The target is large ribosomal subunit protein bL28: MSRVCEITGKSPMTGNNVSHSQRHTKRRFLPNLQEKSMFSETLNRMVSLRLSTNAMRTIDKFGGFDAFMLNVKNRNTETFSTAAKRLRKLVIKKSSEEN

The starting antibody Fv, with heavy (HC) and light (LC) chains each numbered sequentially: VH: QVQLQQSGPRLVRPSQTLSLTCAISGDSITSRFVFWSWIRQSPSRGLEWLGRTKVSGRRKDDYAVSVKSRITVNPDTSRNQFTLQLNSVTPEDTALYYCARSTATIEMNPFVLEYWGQGTLVTVSS VL: QSALTQPASVSGSPGQSITISCTGTSSGGIRLDFVSWYQQHPDKAPKVLLYEVSKRPSGVSSRFSGSKSGNTASLTISGLQAEDQADYHCSSVDSDYLIVFGGGTKLTVL

Computed backbone of the complex, before any changes:
Amino acid sequence: MSRVCEITGKSPMTGNNVSHSQRHTKRRFLPNLQEKSMFSETLNRMVSLRLSTNAMRTIDKFGGFDAFMLNVKNRNTETFSTAAKRLRKLVIKKSSEEN
Amino acid sequence: QVQLQQSGPRLVRPSQTLSLTCAISGDSITSRFVFWSWIRQSPSRGLEWLGRTKVSGRRKDDYAVSVKSRITVNPDTSRNQFTLQLNSVTPEDTALYYCARSTATIEMNPFVLEYWGQGTLVTVSS
Amino acid sequence: QSALTQPASVSGSPGQSITISCTGTSSGGIRLDFVSWYQQHPDKAPKVLLYEVSKRPSGVSSRFSGSKSGNTASLTISGLQAEDQADYHCSSVDSDYLIVFGGGTKLTVL
């Protein structure tokens, strides 16, 4: 399971946009997954998850890691890894206490 | 009580740049989890979201596809304001322009435009 | 040709309930979980009535309620009052989380 996005649950074999224009070179066929470290202002620490490019863009559209975790819909968290689900619970809890 | 006060010219000639300013009171442009947007309204197209900036942390700007090639939203932290710059305007850019604020909190998502400026009618005409 | 379609106008008599629809195109990738509704009186800026389908900000009457089913969100105004006469706009986000608006609905109270 280490080869899946911790937000979307997708692996490199589940529909990544791999162009047919790829040249015949020796390349890894694991596009769009990276270990991404993000600073959580709410938790006041770095958090790290393995993310697809699409997941990183989505997080940015929400305004960053904390904002994403606060506003992503519950039904869309079913694909989260155990670590991602735990981080979300922490961000929500800490944000509520600061209110 | 957040307030957004708009200013800028009301008449712009075709091919020129439309420039509007939104001054913020009751909040800081650098507030965490806050986005600053521009929207316009015309009889033919209704409300159109144009773009936004988030200044806190790593700056992030997003623009509507329809205007992406011509638009810039610029924060000015020293004056606690942000501007709309729309290049190469045509009469189709004639509209009532609004600035707005949204937040990403446990109770409110960043796609809700909570606070709006008073609106500025901009006419693009020869 | 908005990605969100609203009726151009609706009408009702005081005391009635009315519903305004907001339908996403199948090709638009509209995320209706983020639908919001705005009320706009003449010469005023829009004011948020509902967000995330059915949540009401503080100070908004419980006469305003929201729902969604399939690719359509709905605003219902119960106990219609004269001051409800206004334009109503739905908004949501597309597949890239960029904000989009419907075309607007003019509500006339008879």
């Amino acid at each position: 399971m280490s080869r899946v996005c911790e937000i979307t649950g997708k692996s490199p074999m589940t529909g990544n946009n791999v162009s047919h224009s790829q040249r015949h070179t020796k390349r890894r066929f694991l596009p769009n997954l990276q270990e991404k470290s993000m600073f959580s202002e709410t938790l006041n620490r770095m958090v790290s998850l393995r993310l697809s490019t699409n997941a990183m863009r989505t997080i940015d559209k929400f305004g960053g890691f904390d904002a994403f975790m606060l506003n992503v819909k519950n039904r869309n968290t079913e694909t989260f890894s155990t670590a991602a689900k735990r981080l979300r619970k922490l961000v929500i809890k800490k944000s509520s206490e600061e209110n | 009580q957040v307030q957004l006060q708009q200013s800028g010219p009301r008449l712009v000639r075709p091919s020129q740049t439309l420039s509007l300013t939104c001054a913020i009171s009751g909040d800081s442009i650098t507030s965490r989890f806050v986005f600053w947007s521009w929207i316009r309204q015309s009889p033919s197209r209704g409300l159109e979201w144009l773009g936004r900036t988030k200044v806190s942390g790593r700056r992030k700007d997003d623009y509507a596809v329809s205007v992406k090639s011509r638009i810039t939203v610029n924060p000015d932290t020293s004056r606690n304001q942000f501007t709309l710059q729309l290049n190469s305007v045509t009469p189709e850019d004639t509209a009532l322009y609004y600035c707005a604020r949204s937040t990403a909190t446990i109770e409110m998502n960043p796609f809700v435009l909570e606070y709006w400026g008073q609106g500025t009618l901009v006419t693009v005409s020869s | 040709q908005s990605a969100l379609t609203q009726p151009a106008s609706v009408s009702g008599s005081p005391g009635q309930s009315i519903t305004i629809s907001c339908t996403g195109t199948s090709s638009g990738g509209i995320r209706l979980d983020f639908v919001s509704w705005y009320q706009q009186h003449p010469d005023k800026a829009p004011k948020v009535l509902l967000y995330e389908v059915s949540k009401r900000p503080s100070g908004v009457s419980s006469r305003f309620s929201g729902s969604k089913s399939g690719n359509t969100a709905s605003l219902t105004i119960s106990g219609l009052q004269a001051e409800d006469q206004a334009d109503y706009h739905c908004s949501s986000v597309d597949s890239d989380y960029l904000i989009v608006f419907g075309g607007g609905t003019k509500l006339t109270v008879l």

All structures and effects on binding are computational predictions, not measurements.

## Round 1

HC T105 hydrogen-bonds through its backbone to target N71, and LC F34 rests against target F62 and K73. What consequence does HC T105I + LC F34P have?

Predicted binding becomes much weaker, so the start remains the reference. No reliable pose emerges. Proline may strip away aromatic packing, but either substitution could be responsible.

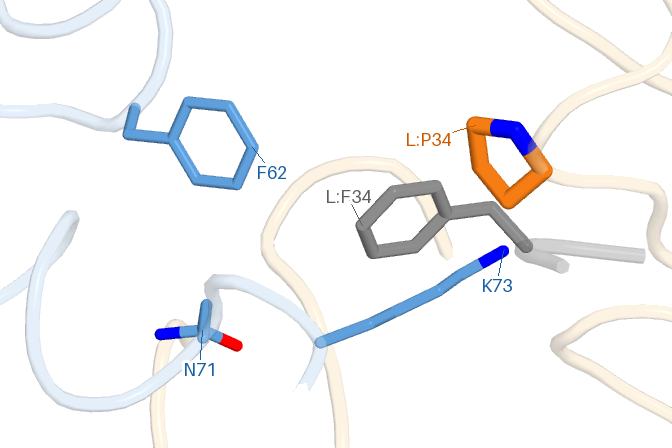
LC F34P with target F62, N71 and K73 (old side chain gray, new orange, target blue). Each close-up shows one of several predicted models, with close polar atoms joined by dashes; the text follows the consensus of the predictions, so the two can differ.

## Round 2

HC K60 lies against target D60. How does HC K60L change binding?

It greatly boosts predicted binding, and this variant becomes the reference. Leucine touches target D60 and G63, and HC D62 gains a salt bridge to target K61, though HC M108 loses its backbone bond to target N71. Removing a positive charge near target K61 probably helps.

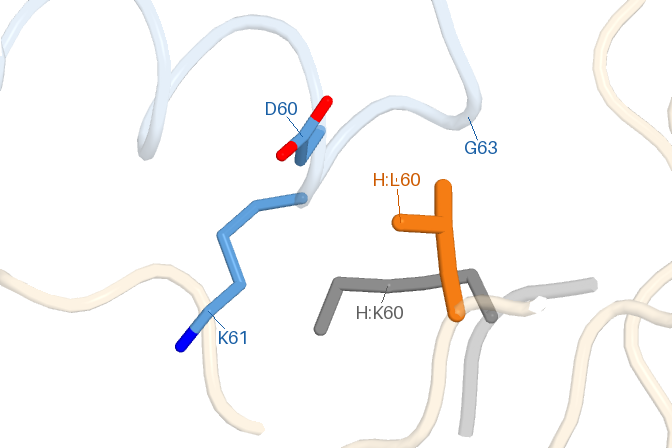
HC K60L with target D60, K61 and G63.

## Round 3

HC T103, in CDR-H3, makes no steady target contact. Does HC T103Q gain or lose affinity?

Neither, by prediction, and the reference stays. Glutamine also finds no lasting partner, which may explain the indifference.

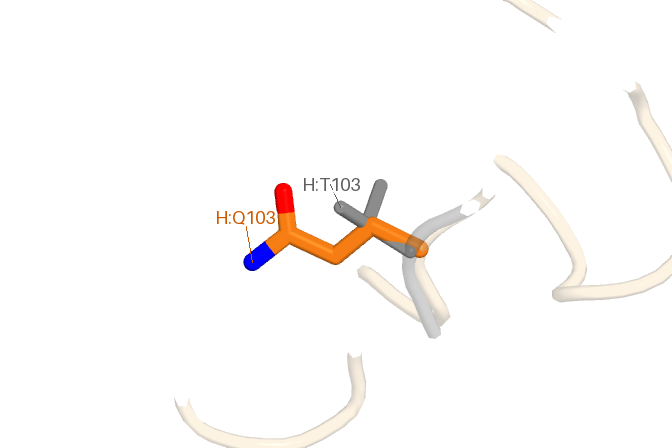
HC T103Q, with no target residue close enough to draw.

## Round 4

LC D33 touches target K73 and forms a salt bridge with target R75. What follows from LC D33Y?

Decline, in predicted binding. Tyrosine lies against target R75 without pairing with its charge, suggesting that this basic patch prefers an acid.

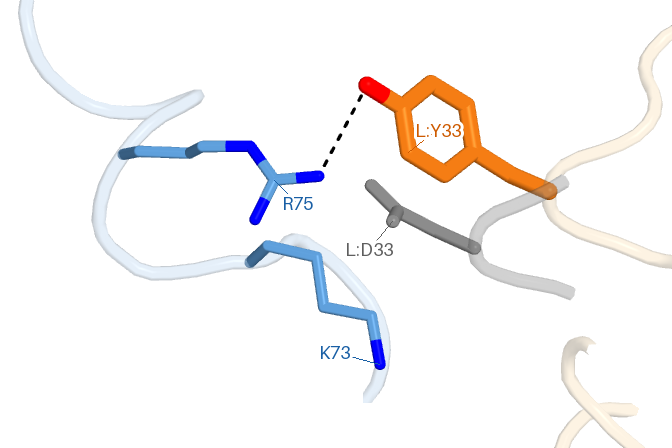
LC D33Y with target K73 and R75.

## Round 5

HC K54 leans on G63 in a target loop. What does HC K54H do to affinity?

It reduces predicted affinity. Histidine only grazes target G63, while HC L60 loses that glycine and HC A104 loses target A67. Lysine's longer reach may matter.

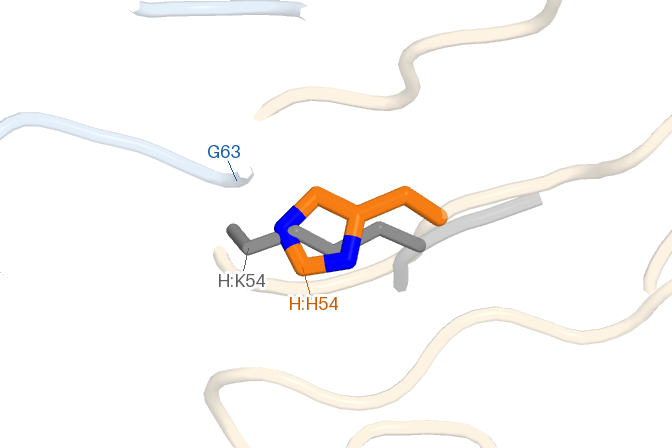
HC K54H with target G63.

## Round 6

HC L60 touches target D60 and G63, whereas LC V35 has no steady contact. What consequence does HC L60Y + LC V35L have?

Predicted binding becomes stronger, and both substitutions enter the reference. Tyrosine meets target D60 and K61, LC L35 stays out of contact, and HC M108 regains its bond to target N71. The ring may offer a broader packing surface, though its contribution is not isolated.

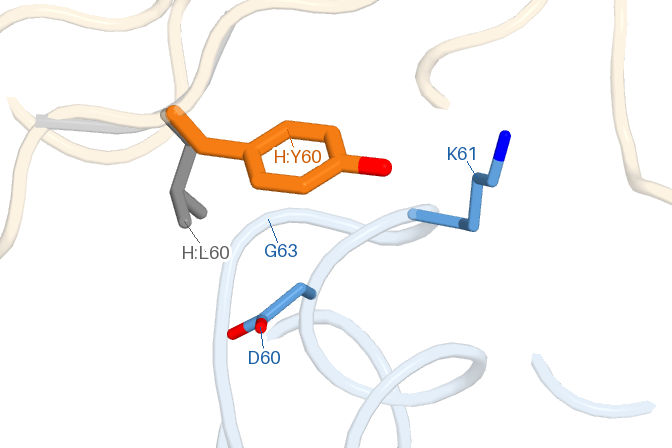
HC L60Y with target D60, K61 and G63.

## Round 7

HC Y60 lies against target D60 and K61, and HC N109 against target N71. How does HC Y60L + HC N109P change binding?

It erodes modelled binding. Leucine keeps both partners and proline touches target F62 and N71, but HC F33, R52 and K54 lose contacts with target D66, K61 and G63, respectively. The pair may unsettle the neighbouring loops.

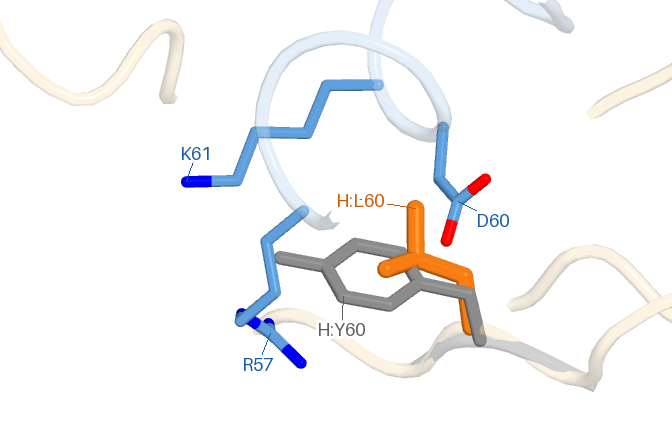
HC Y60L with target R57, D60 and K61, the old binder overlaid on the new pose.

## Round 8

HC R52 hydrogen-bonds to the backbone of target K61, and HC P110 sits against target F62 and N71. Does HC R52Y + HC P110N gain or lose affinity?

It loses predicted affinity heavily. Without a dependable pose, contacts cannot explain the loss or apportion it.

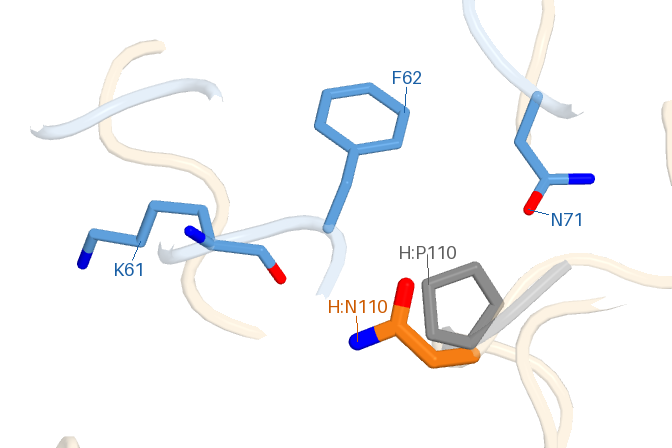
HC P110N overlaid on the earlier pose, with target K61, F62 and N71.

## Round 9

HC Y60 contacts target D60 and K61, and LC F34 contacts target F62 and K73. In brief, what follows from HC Y60G + LC F34H?

A steep predicted decline. Histidine retains both partners, but glycine holds neither, and the salt bridge from HC D62 to target K61 disappears, as does HC M108's bond to target N71. Losing tyrosine's bulk is a plausible cause, although histidine's polarity may contribute.

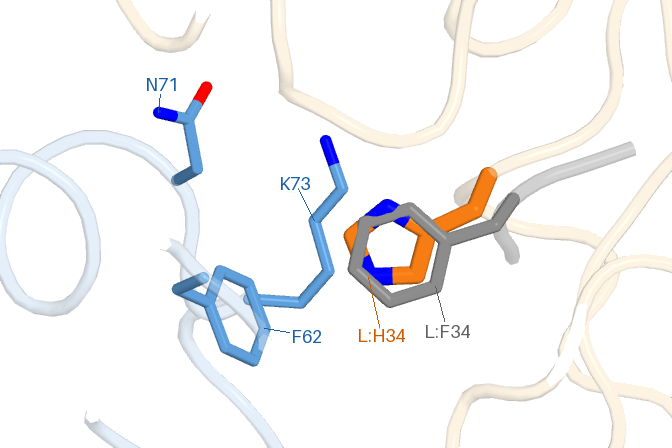
LC F34H with target F62, N71 and K73.

## Round 10

HC R52 bonds to target K61's backbone, while LC Y97 nestles against target T58, K61 and F62. What does HC R52L + LC Y97F do to affinity?

It sharply reduces computed affinity. The binder sits differently, with leucine out of steady contact and phenylalanine at target S48. The polar groups removed may help hold the original orientation.

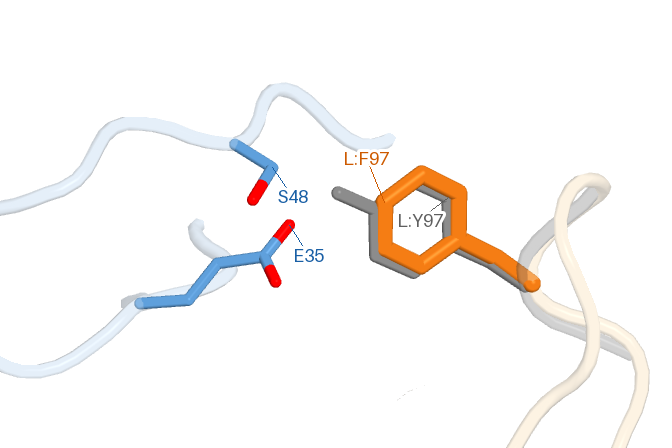
LC Y97F with target E35 and S48, the old binder overlaid on the new pose.

## Round 11

HC F35 covers target F62 and G63, and HC M108 makes a backbone bond to target N71. What consequence does HC F35K + HC M108Q have?

Predicted binding becomes far weaker. Glutamine preserves the backbone bond. Lysine bonds to target K61's backbone while HC R52 lets go of it, so aromatic packing seems to be traded for a bond the binder already had.

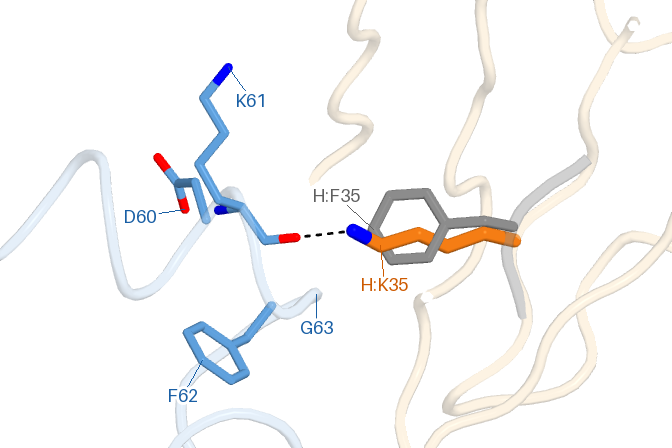
HC F35K with target D60, K61, F62 and G63.

## Round 12

With the reference's HC F35 against target F62 and G63, how does HC F35H alone change binding?

It erodes predicted binding. Histidine keeps target F62 but not G63, and HC D62 and M108 also lose contacts. Together with the lysine result, this suggests a preference for a nonpolar ring.

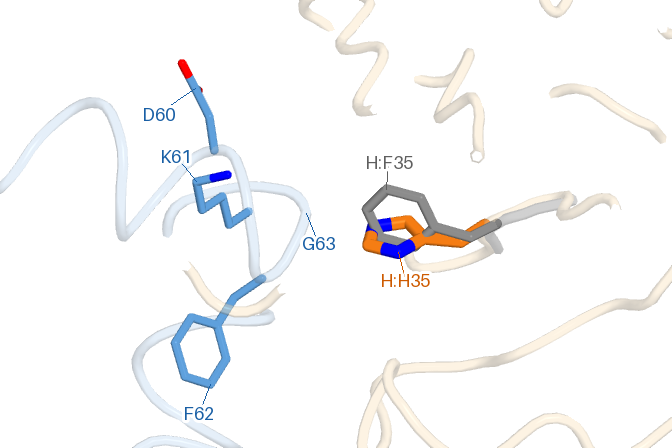
HC F35H with target D60, K61, F62 and G63.

## Round 13

HC Y60 touches target D60 and K61, and LC F34 touches target F62 and K73. Does HC Y60I + LC F34V gain or lose affinity?

It loses a great deal of predicted affinity. Isoleucine meets target D60 and G63, valine has no steady partner, and HC N109 and P110 leave target N71. Valine is probably too short to replace the ring, though both substitutions may matter.

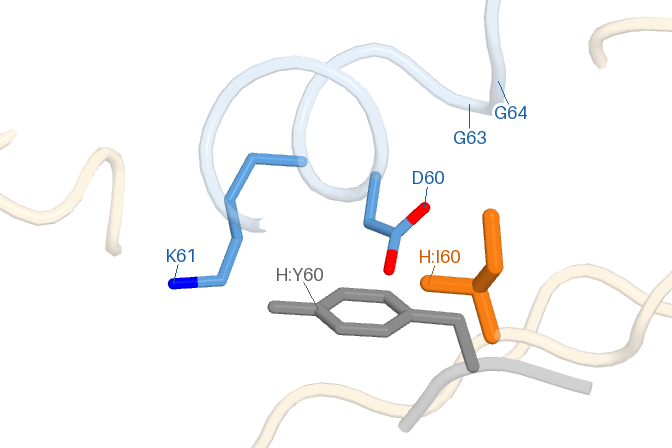
HC Y60I with target D60, K61, G63 and G64.

## Round 14

HC Y60 lies on target D60 and K61, and LC Y97 on target T58, K61 and F62. Briefly, what follows from HC Y60D + LC Y97T?

A large predicted decline, with no trustworthy pose. Aspartate might repel target D60, and threonine offers much less surface than tyrosine.

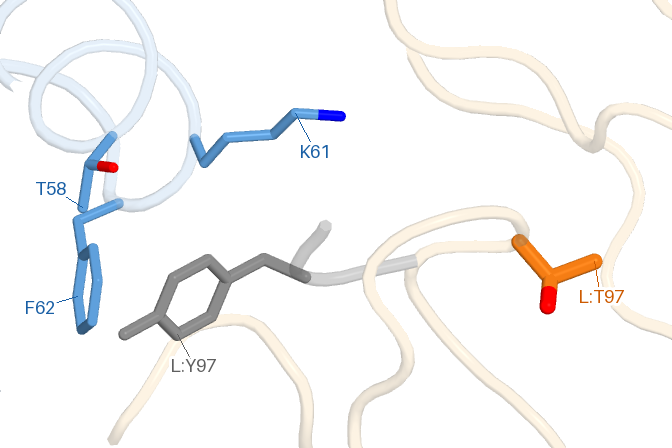
LC Y97T overlaid on the earlier pose, with target T58, K61 and F62.

## Round 15

What does LC Y97T alone do to affinity, replacing the ring beside target T58, K61 and F62?

It greatly reduces predicted affinity, again leaving the pose uncertain. This substitution suffices for a large loss, probably because threonine cannot span those target residues.

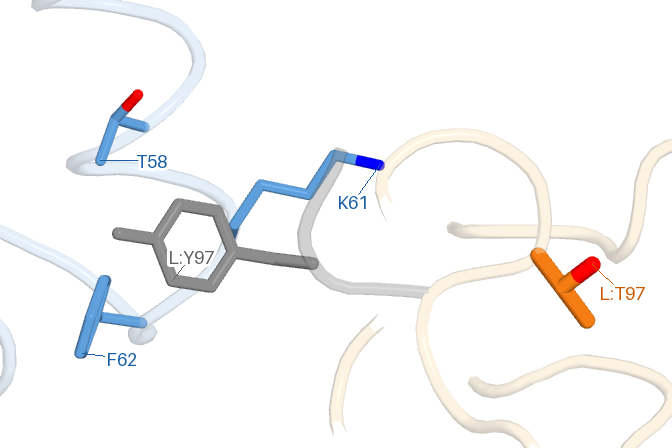
LC Y97T alone, overlaid on the earlier pose, with target T58, K61 and F62.

## Round 16

HC I106 touches target L70 and S96, and LC Y97 touches target T58, K61 and F62. What consequence does HC I106M + LC Y97D have?

Predicted binding becomes weaker. In a different pose, methionine meets target K36, M38, M56 and D60, with a backbone bond to K36, while aspartate touches target M46. Losing the tyrosine may free the binder to shift.

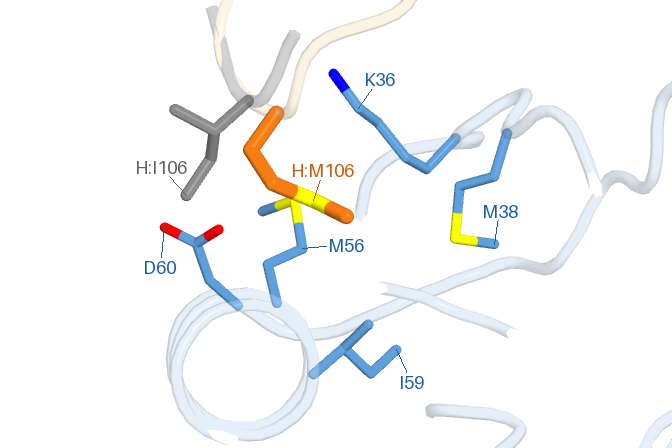
HC I106M with target K36, M38, M56, I59 and D60, the old binder overlaid on the new pose.

## Round 17

HC R58 forms a salt bridge with target D60, and HC A104 touches target A67. How does HC R58Y + HC A104V change binding?

It boosts predicted binding, giving a new reference. Tyrosine hydrogen-bonds to target D60 and lies against it and G64, while valine reaches target A67 and N71. HC R32 and F33 gain contacts, whereas HC N109, HC P110 and LC D33 lose some. Fuller packing against the target's helices may explain the gain, but neither substitution is tested alone.

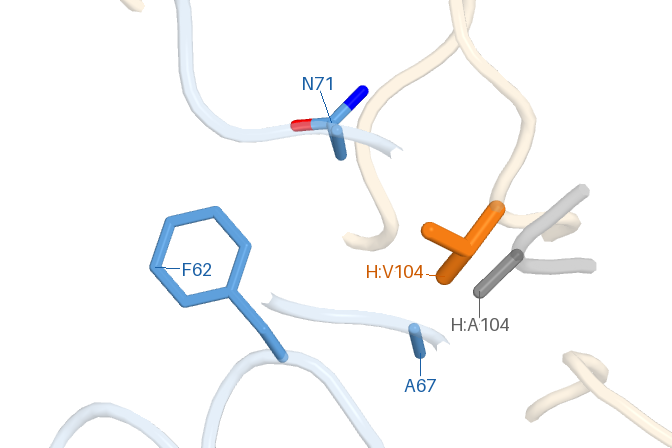
HC A104V with target F62, A67 and N71.

## Which design ranks highest?

The round 17 variant does, with predicted binding far above the start. It carries HC R58Y + HC K60Y + HC A104V + LC V35L.

Its sequence: VH: QVQLQQSGPRLVRPSQTLSLTCAISGDSITSRFVFWSWIRQSPSRGLEWLGRTKVSGYRYDDYAVSVKSRITVNPDTSRNQFTLQLNSVTPEDTALYYCARSTVTIEMNPFVLEYWGQGTLVTVSS VL: QSALTQPASVSGSPGQSITISCTGTSSGGIRLDFLSWYQQHPDKAPKVLLYEVSKRPSGVSSRFSGSKSGNTASLTISGLQAEDQADYHCSSVDSDYLIVFGGGTKLTVL

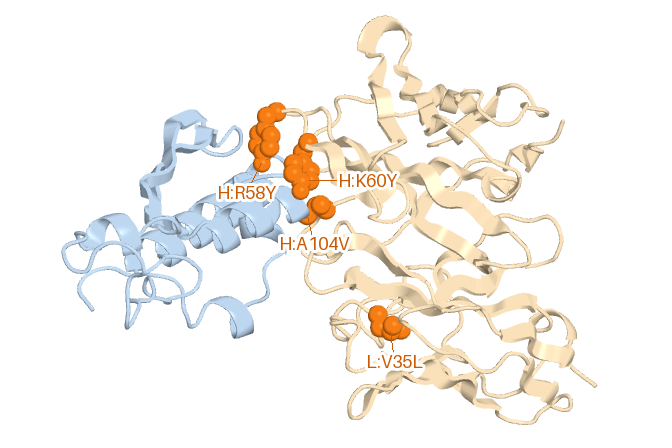
The final complex, with the target pale blue, the binder pale orange and side chains differing from the start as orange spheres.

## What does this target want from a binder?

The predictions favor aromatic packing around target K61, F62 and G63. Single substitutions support LC Y97 and HC F35, while the evidence for LC F34 comes from pairs. Beside target D60, they favor a bulky, uncharged residue at HC 60. Tyrosine at HC 58 and valine at HC 104 are favored together.

Around this core, they favor an acid at LC 33 facing target R75 and a long lysine at HC 54 reaching target G63. HC R52, bonded to target K61's backbone, and the CDR-H3 stretch along target N71 also look worth preserving, on paired evidence only.

The predictions argue against replacing the central rings with small or charged side chains, putting histidine at HC 35 or 54, and returning lysine to HC 60.